Designing a minibinder against a YbjN domain

This site on a cyanobacterial YbjN domain-containing protein poses a problem of mixed chemistry. Its largely helical surface sets oily side chains among small hydroxyl groups and charges, so a binder must cover the greasy parts without burying polar groups that have no partner.

Target sequence: MSPLNIGTGGETISAGTETFEASHVDVIETVIASLDQGGNAMVSRDADGYLWKFTYGSVTVYVQLTGIGNEDTLTVWSPLLKLPVANQTALMQELLAMNCGETFEACYGISNQEVLVLASRILADINPGEISRLMTIVATIADEMDDVLQEKYPAS

Starting binder, 88 residues: EEEEEEEELFEFKNKKDVNEAFRKLTKLFLKEWRKVPPNDIEARQAIIRKFDAAFMLLFELLLAISGGSSGEGVEEIARALRRVLFDD

Structure prediction before any mutation:
């Protein structure tokens, strides 16, 4: 995984201070290089920050960083199945129950007619271990549960 | 049999071991987290402290191995990780 936007995005490198800390971008890309099983990780940058995409087991994982300031956010998510499915009431009850204690900082949710697992954090005081955990929790839950939920709740 | 698997899980003979360790660490964390009821604050805090340390050490190990570092420095981090996870 080569860094994609060191020279893109129109921003100059910070001047006047030699702070040699791993940036959040560097941490995220290091973790993606470890987790990406497909060898096809991708990143894009636009006005809304960075968006990474990689393959982990049977799922695709997305990582969004809105910027590098303390009030910016890191969001990680992975789609699990598309709606509608058979027995959606039971699915929703199961997802809500799992959110109550089985996912730590992640949760199941619905967006654009897809069930996904996601986690989001503000950047203030986040450290590399927490970034690694947040990304790996979402990836691990998604990979474990995509087949389980798809088999239990087939498309209708 | 679980004890033997725990020791093997966090031995770092090559880069592939590190790549798999994030997955295994996360599974161990979630397993421990799921056992503790939400109102047992002290047990939850202890799990958080243990695994915050473990994830930070694993990231440092990943950096060291990915950057080509080797030798006693890498093994020192690995020993610290195993102590955090498996020493009582």
């Amino acid at each position: 995984m080569s860094p994609l936007n060191i020279g893109t995005g129109g921003e100059t490198i910070s001047a006047g201070t030699e702070t040699f800390e791993a940036s959040h971008v560097d941490v995220i890309e290091t973790v993606i290089a470890s987790l990406d099983q497909g060898g096809n990780a991708m990143v894009s940058r636009d006005a809304d920050g960075y968006l990474w995409k990689f393959t982990y087991g049977s799922v695709t994982v997305y990582v969004q960083l809105t910027g590098i300031g303390n009030e910016d956010t890191l969001t990680v998510w992975s789609p699990l199945l598309k709606l509608p499915v058979a027995n959606q009431t039971a699915l929703m009850q199961e997802l809500l129950a799992m959110n109550c204690g089985e996912t730590f900082e992640a949760c199941y949710g619905i967006s654009n007619q897809e069930v996904l697992v996601l986690a989001s954090r503000i950047l203030a005081d986040i450290n590399p271990g927490e970034i690694s955990r947040l990304m790996t929790i979402v990836a691990t839950i998604a990979d474990e549960m995509d087949d389980v939920l798809q088999e239990k709740y087939p498309a209708s | 049999e679980e004890e033997e698997e725990e020791e093997e899980l966090f031995e770092f003979k090559n880069k592939k071991d590190v790549n798999e360790a994030f997955r295994k660490l996360t599974k161990l964390f979630l397993k421990e987290w799921r056992k503790v009821p939400p109102n047992d604050i002290e047990a939850r805090q202890a799990i958080i402290r243990k695994f915050d340390a473990a994830f930070m050490l694993l990231f440092e190990l990943l950096l060291a191995i990915s950057g080509g570092s080797s030798g006693e420095g890498v093994e020192e981090i690995a020993r610290a990780l195993r102590r955090v996870l498996f020493d009582d």

Nothing here is measured in a lab: the structures are computed and every effect is a prediction. Each trial makes substitutions in the binder and is compared with the running best, initially the starting design. Residues belong to the binder unless marked as the target's.

Problem 1. R23 lies against target Y56, F29 against target F104 and I137, and L63 grazes target T30. What do R23E, F29Y and L63K do together?

Solution. Predicted affinity is lower. E23 and Y29 keep the old contacts, Y29 adds target R133, and K63 has no steady partner. Elsewhere, R34 loses its hydrogen bond to the backbone of target E102. The altered charges or the added hydroxyl could be responsible.

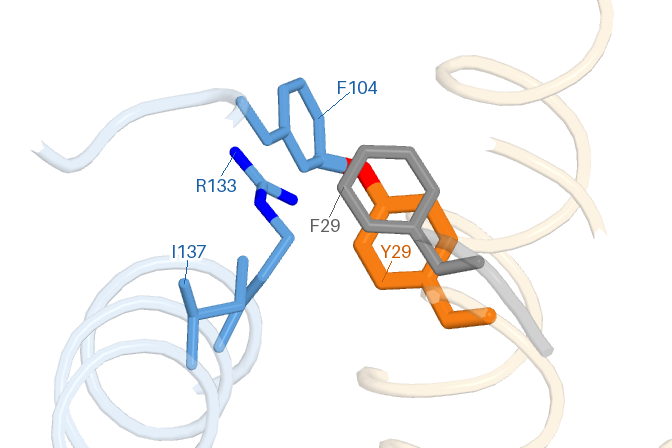
F29Y beside target F104, R133 and I137, with the old side chain gray, the new one orange and target residues blue. In every panel, a dashed line is a polar contact in that particular model; the text follows the consensus of the predictions, so the two can differ.

Problem 2. T26, on the first helix, sits on target T136, I137 and T140. M56, on the second, covers target N127, P128 and G129. How does T26D with M56F fare?

Solution. The predicted loss is large, and no reliable pose emerges. Burying a carboxylate against isoleucine and threonines is plausibly costly, though the rigid F56 ring may also fit poorly.

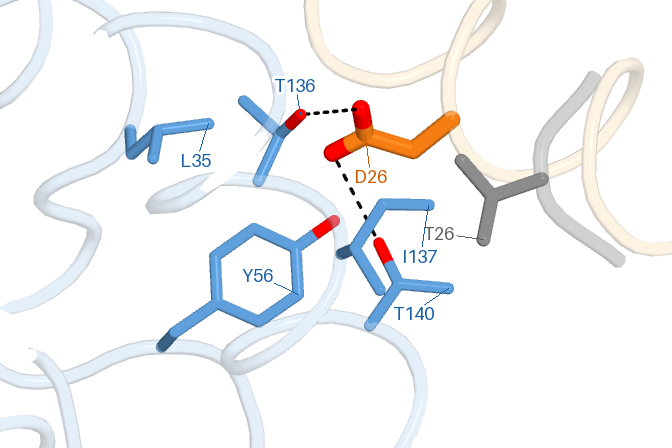
T26D with target L35, Y56, T136, I137 and T140.

Problem 3. N19 hydrogen-bonds to target S34, and F59 rests on target V27, T30, V31 and P128. What follows from N19S and F59Y?

Solution. The pair is predicted to strengthen binding and becomes the running best. S19 bonds to the backbone of target S34, while Y59 keeps the same hydrophobic neighbors. The shorter polar side chain may fit more closely, but the credit cannot be divided.

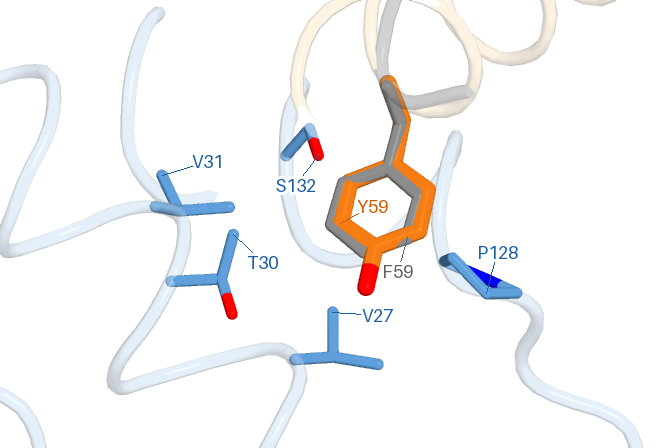
F59Y among target V27, T30, V31, P128 and S132.

Problem 4. R34 lies along target E102 and hydrogen-bonds to its backbone, while L62 touches target T30 and S34. What is the effect of R34I and L62I?

Solution. Predicted affinity falls. Both isoleucines keep their neighbors, but I34 has no side-chain donor for the backbone bond. That is a likely cost, although the different branching at 62 may contribute.

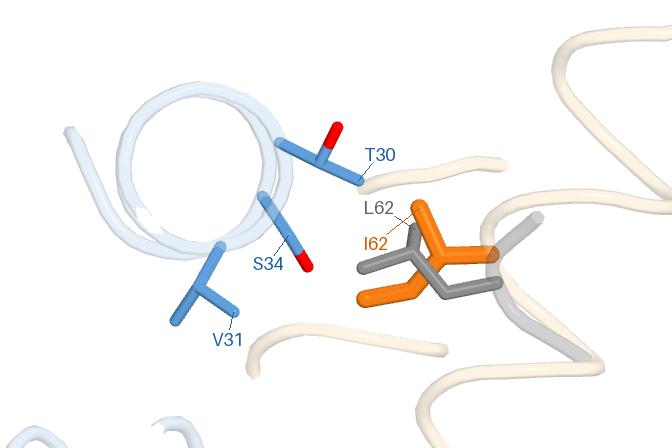
L62I near target T30, V31 and S34.

Problem 5. M56 spans target N127 to G129, and Y59 covers target V27, T30, V31 and P128. How do the amides M56Q and Y59N compare?

Solution. Predicted affinity is far lower. Q56 makes no lasting contact, and N59 only brushes target P128. A short amide probably cannot replace a broad ring on this nonpolar patch.

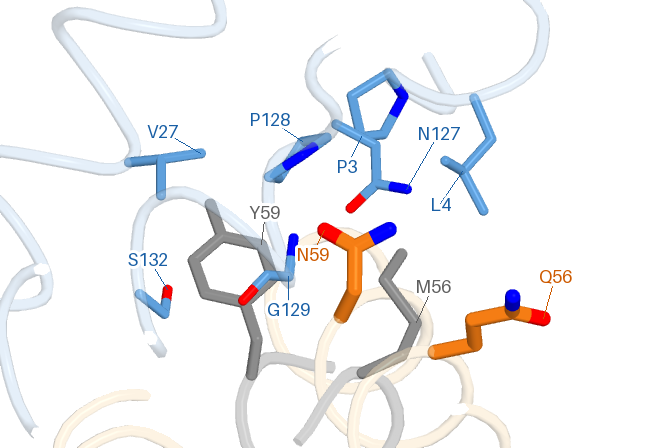
Y59N and M56Q with target P3, L4, V27, N127, P128, G129 and S132.

Problem 6. F22 meets target S132, W33 lies on target F104, and L85, on the third helix, has no steady target contact. What comes of F22V, W33Y and L85V?

Solution. A large predicted loss results, and the pose shifts. V22 only skims target S34, L35 and T136, Y33 stays on target F104, and V85 remains out of contact. L30 also leaves target I141. Shrinking three side chains may remove the bulk that seats the helices.

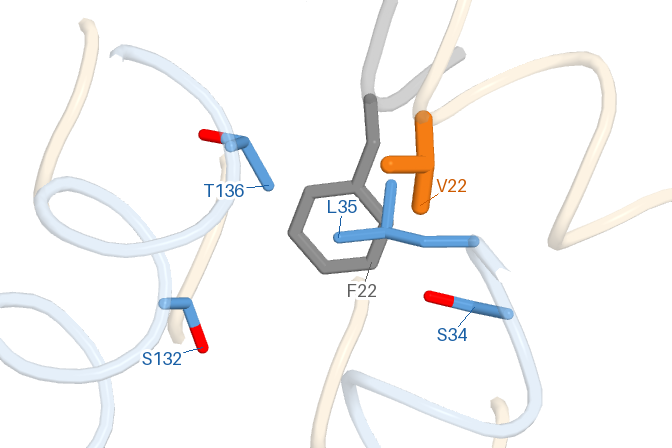
F22V with target S34, L35, S132 and T136.

Problem 7. With F22 on target S132 and M56 across target N127 to G129, what happens under F22V and M56G?

Solution. Predicted affinity falls sharply. V22 touches target T136 instead, and G56 holds no contact. L30 parts from target I141, and F55 from target G129. Removing bulk from both helices likely loosens the packing around them.

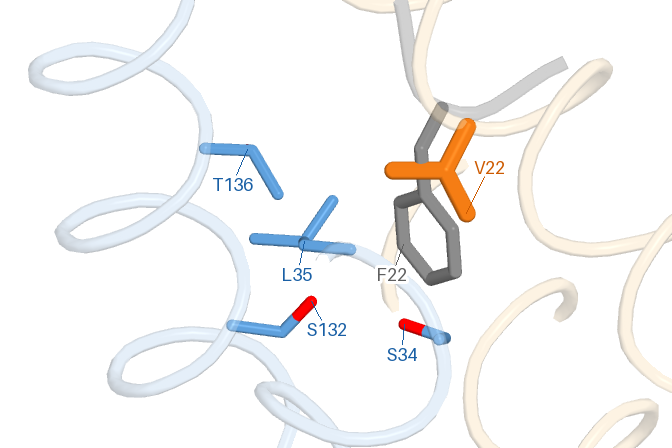
F22V shown against target S34, L35, S132 and T136.

Problem 8. K15 grazes target S34, and F22 touches target S132. What if K15L accompanies F22V?

Solution. This is predicted to weaken binding. L15 merely brushes target A33, and V22 again meets target T136. The recurring losses suggest that valine is too small at 22. The milder drop than in trial 7 hints that M56 helps in this design, though K15L clouds the comparison.

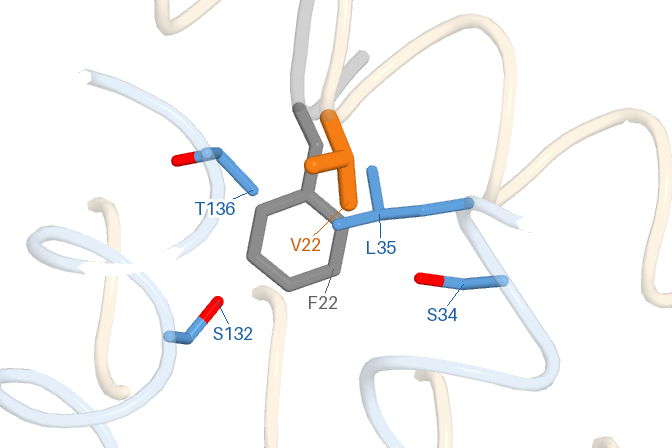
F22V and the nearby target residues S34, L35, S132 and T136.

Problem 9. T26 presses on target T136, I137 and T140, and D52 forms a salt bridge with target R133. What do T26G and D52S bring?

Solution. They bring a predicted gain and become the running best. G26 and S52 touch those partners only lightly, but F22 now also reaches target S34 and L35, and S19 adds a hydrogen bond to target S34. Glycine may let the first helix settle closer. The gain comes despite losing both the D52 salt bridge and one between K27 and target E144.

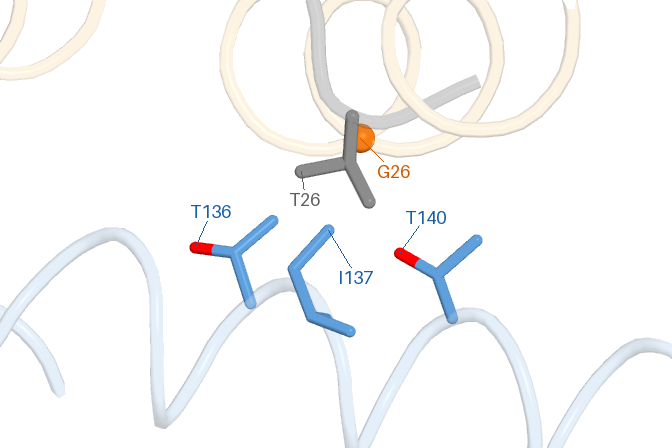
T26G facing target T136, I137 and T140.

Problem 10. R23 skims target Q37 and Y56, M56 covers target P128 and G129, and Y59 sits on target V27, T30, V31 and P128. How do R23P, M56F and Y59M perform?

Solution. Predicted affinity is lower. P23 meets target L35 and Y56, F56 keeps only target G129, and M59 retains the tyrosine's neighbors while adding target S132. S19 loses a hydrogen bond to target S34. Proline may distort the helix, and methionine may cover the patch less firmly than a ring.

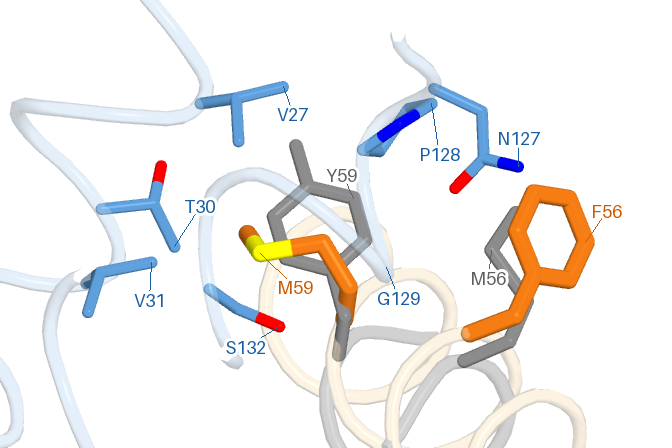
Y59M and M56F with target V27, T30, V31, N127, P128, G129 and S132.

Problem 11. F22 now contacts target S34, L35 and S132, and M56 contacts target P128 and G129. What do F22V and M56G do in this setting?

Solution. Predicted affinity falls, and the binder adopts a different pose. V22 lands on target F104, while G56 grazes target T140. These side chains, perhaps chiefly F22, seem to help fix the binder's orientation.

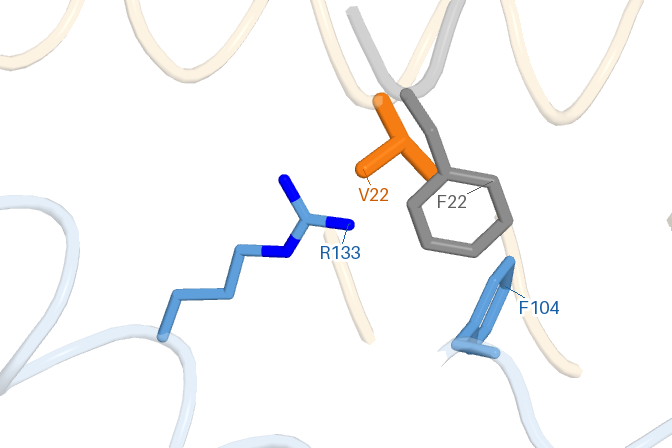
F22V with target F104 and R133, the old binder laid onto the new pose.

Problem 12. R23 brushes target Q37 and Y56, G26 lightly meets target T136, I137 and T140, and L30 lies on target I137, T140 and I141. What results from R23T, G26S and L30N?

Solution. There is a predicted loss, in a different pose. T23 has no steady partner, S26 hydrogen-bonds to target R133, and N30 bonds to target N127 and the backbone of target G129. The new bonds probably fail to repay the hydrophobic packing that leucine supplied.

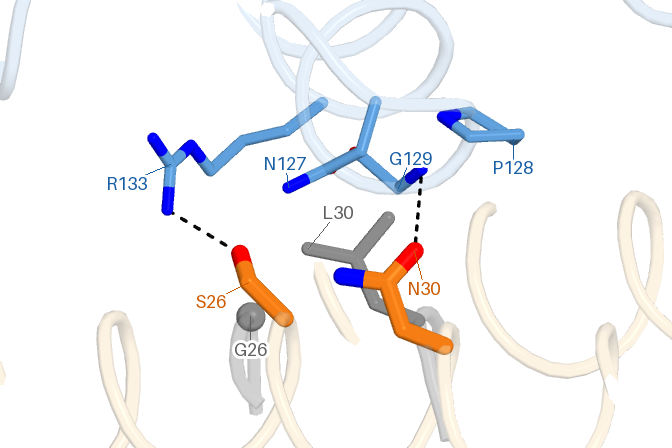
L30N and G26S with target N127, P128, G129 and R133, the old binder laid onto the new pose.

Problem 13. I41 and F51, on the second helix, and V74, on the third, make no steady target contact. What is the effect of I41F, F51A and V74I?

Solution. Predicted affinity rises, and this design becomes the running best. A51 touches target F104, while F41 and I74 stay off the target. W33 gains target E102, P38 meets target C100, and R44 hydrogen-bonds to that cysteine's backbone, although F29 leaves target I137. Removing the ring at 51 may make room around target F104, or the other substitutions may repack the binder.

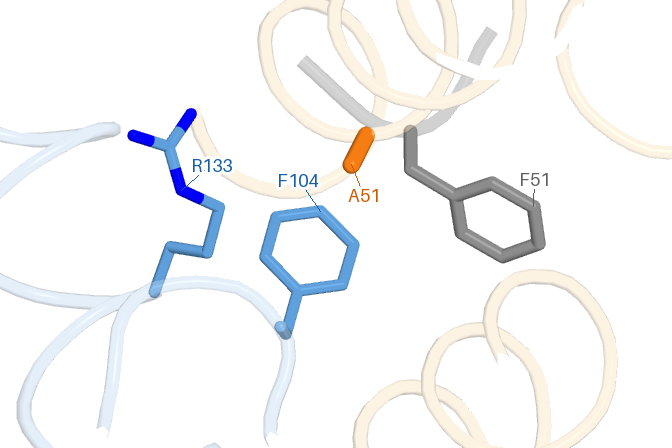
F51A beside target F104 and R133.

Problem 14. F29 lies on target F104, L30 on target T103, I137, T140 and I141, and Y59 on target V27, T30, V31 and P128. How do F29L, L30Q and Y59F fare?

Solution. They are predicted to weaken binding greatly, leaving no trustworthy pose. The starting design docks with F59, so suspicion falls more on the polar Q30 among isoleucines and the lost ring at 29.

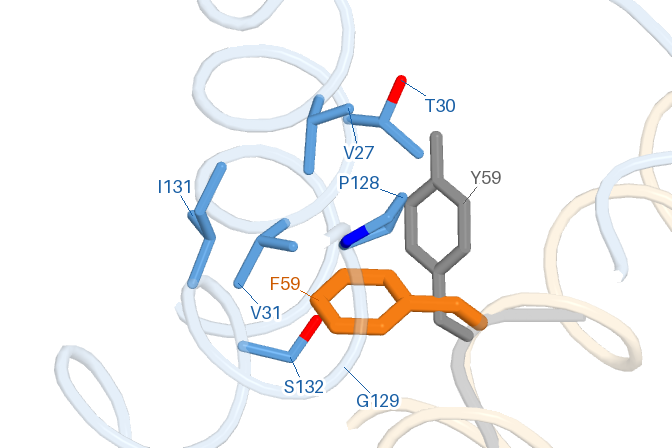
Y59F with target V27, T30, V31, P128, G129, I131 and S132, the variant laid onto the earlier design's pose.

Problem 15. K16 has no steady target partner, and M56 covers target P128 and G129. What do K16E and M56G do?

Solution. Predicted affinity is about the same, and the running best stays. E16 remains out of contact, and G56 just brushes target G129. Methionine appears dispensable here, with F22 and Y59 present, unless K16E masks a cost.

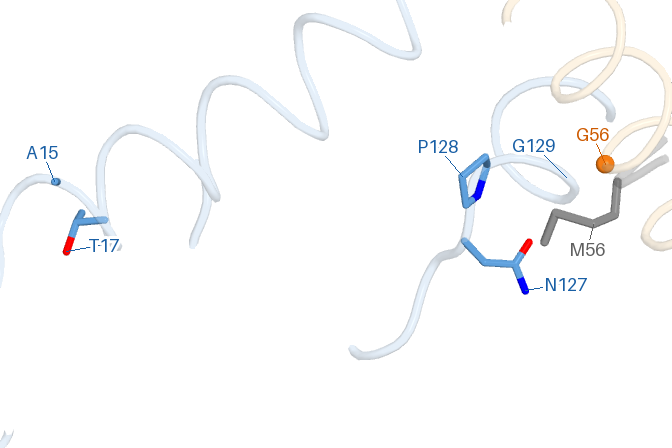
M56G with target A15, T17, N127, P128 and G129.

Problem 16. E11 and V36 sit in loops without steady target contacts. What follows from E11I and V36I?

Solution. Predicted affinity hardly changes, and neither substitution is kept. Neither isoleucine engages the target, which likely explains the indifference.

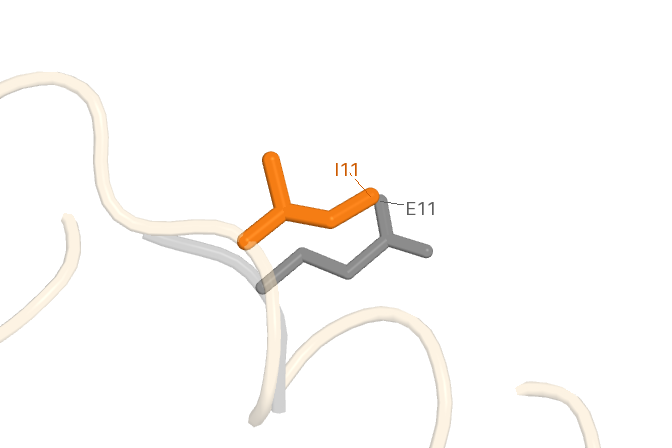
E11I, with no target residue close enough to be drawn.

The overall best is the design from trial 13, carrying N19S, T26G, I41F, F51A, D52S, F59Y and V74I. Its predicted affinity is far higher than that of the start, and its interface is modelled with confidence.

Final binder: EEEEEEEELFEFKNKKDVSEAFRKLGKLFLKEWRKVPPNDFEARQAIIRKASAAFMLLYELLLAISGGSSGEGIEEIARALRRVLFDD

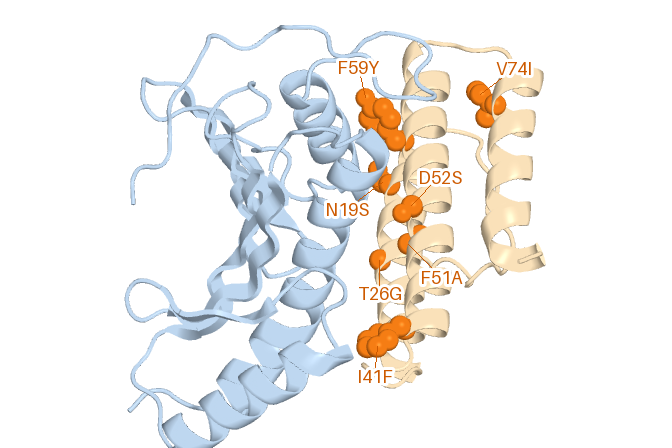
The final complex, with the target pale blue, the binder pale orange and side chains that differ from the start as orange spheres.

The predictions favor hydrophobic cover from two helices: a large ring at 22 against target S34, L35 and S132, leucine at 30 on target I137, T140 and I141, and an aromatic at 59 over target V27, T30, V31 and P128. F29, W33, I47, I48 and A51 surround target F104, while F55 lies along target G129 to T136.

They also favor small residues at 26, 51 and 52, and hydrogen-bond donors at the edges: S19 for target S34, R34 for the backbone of target E102, R44 for that of target C100, and S52 for target R133. Position 56 appears more forgiving in the final design. Since the substitutions come in groups, these preferences are inferences. The predictions argue against charge at 26, amides at 30 or 59, valine at 22 and removing the donor at 34.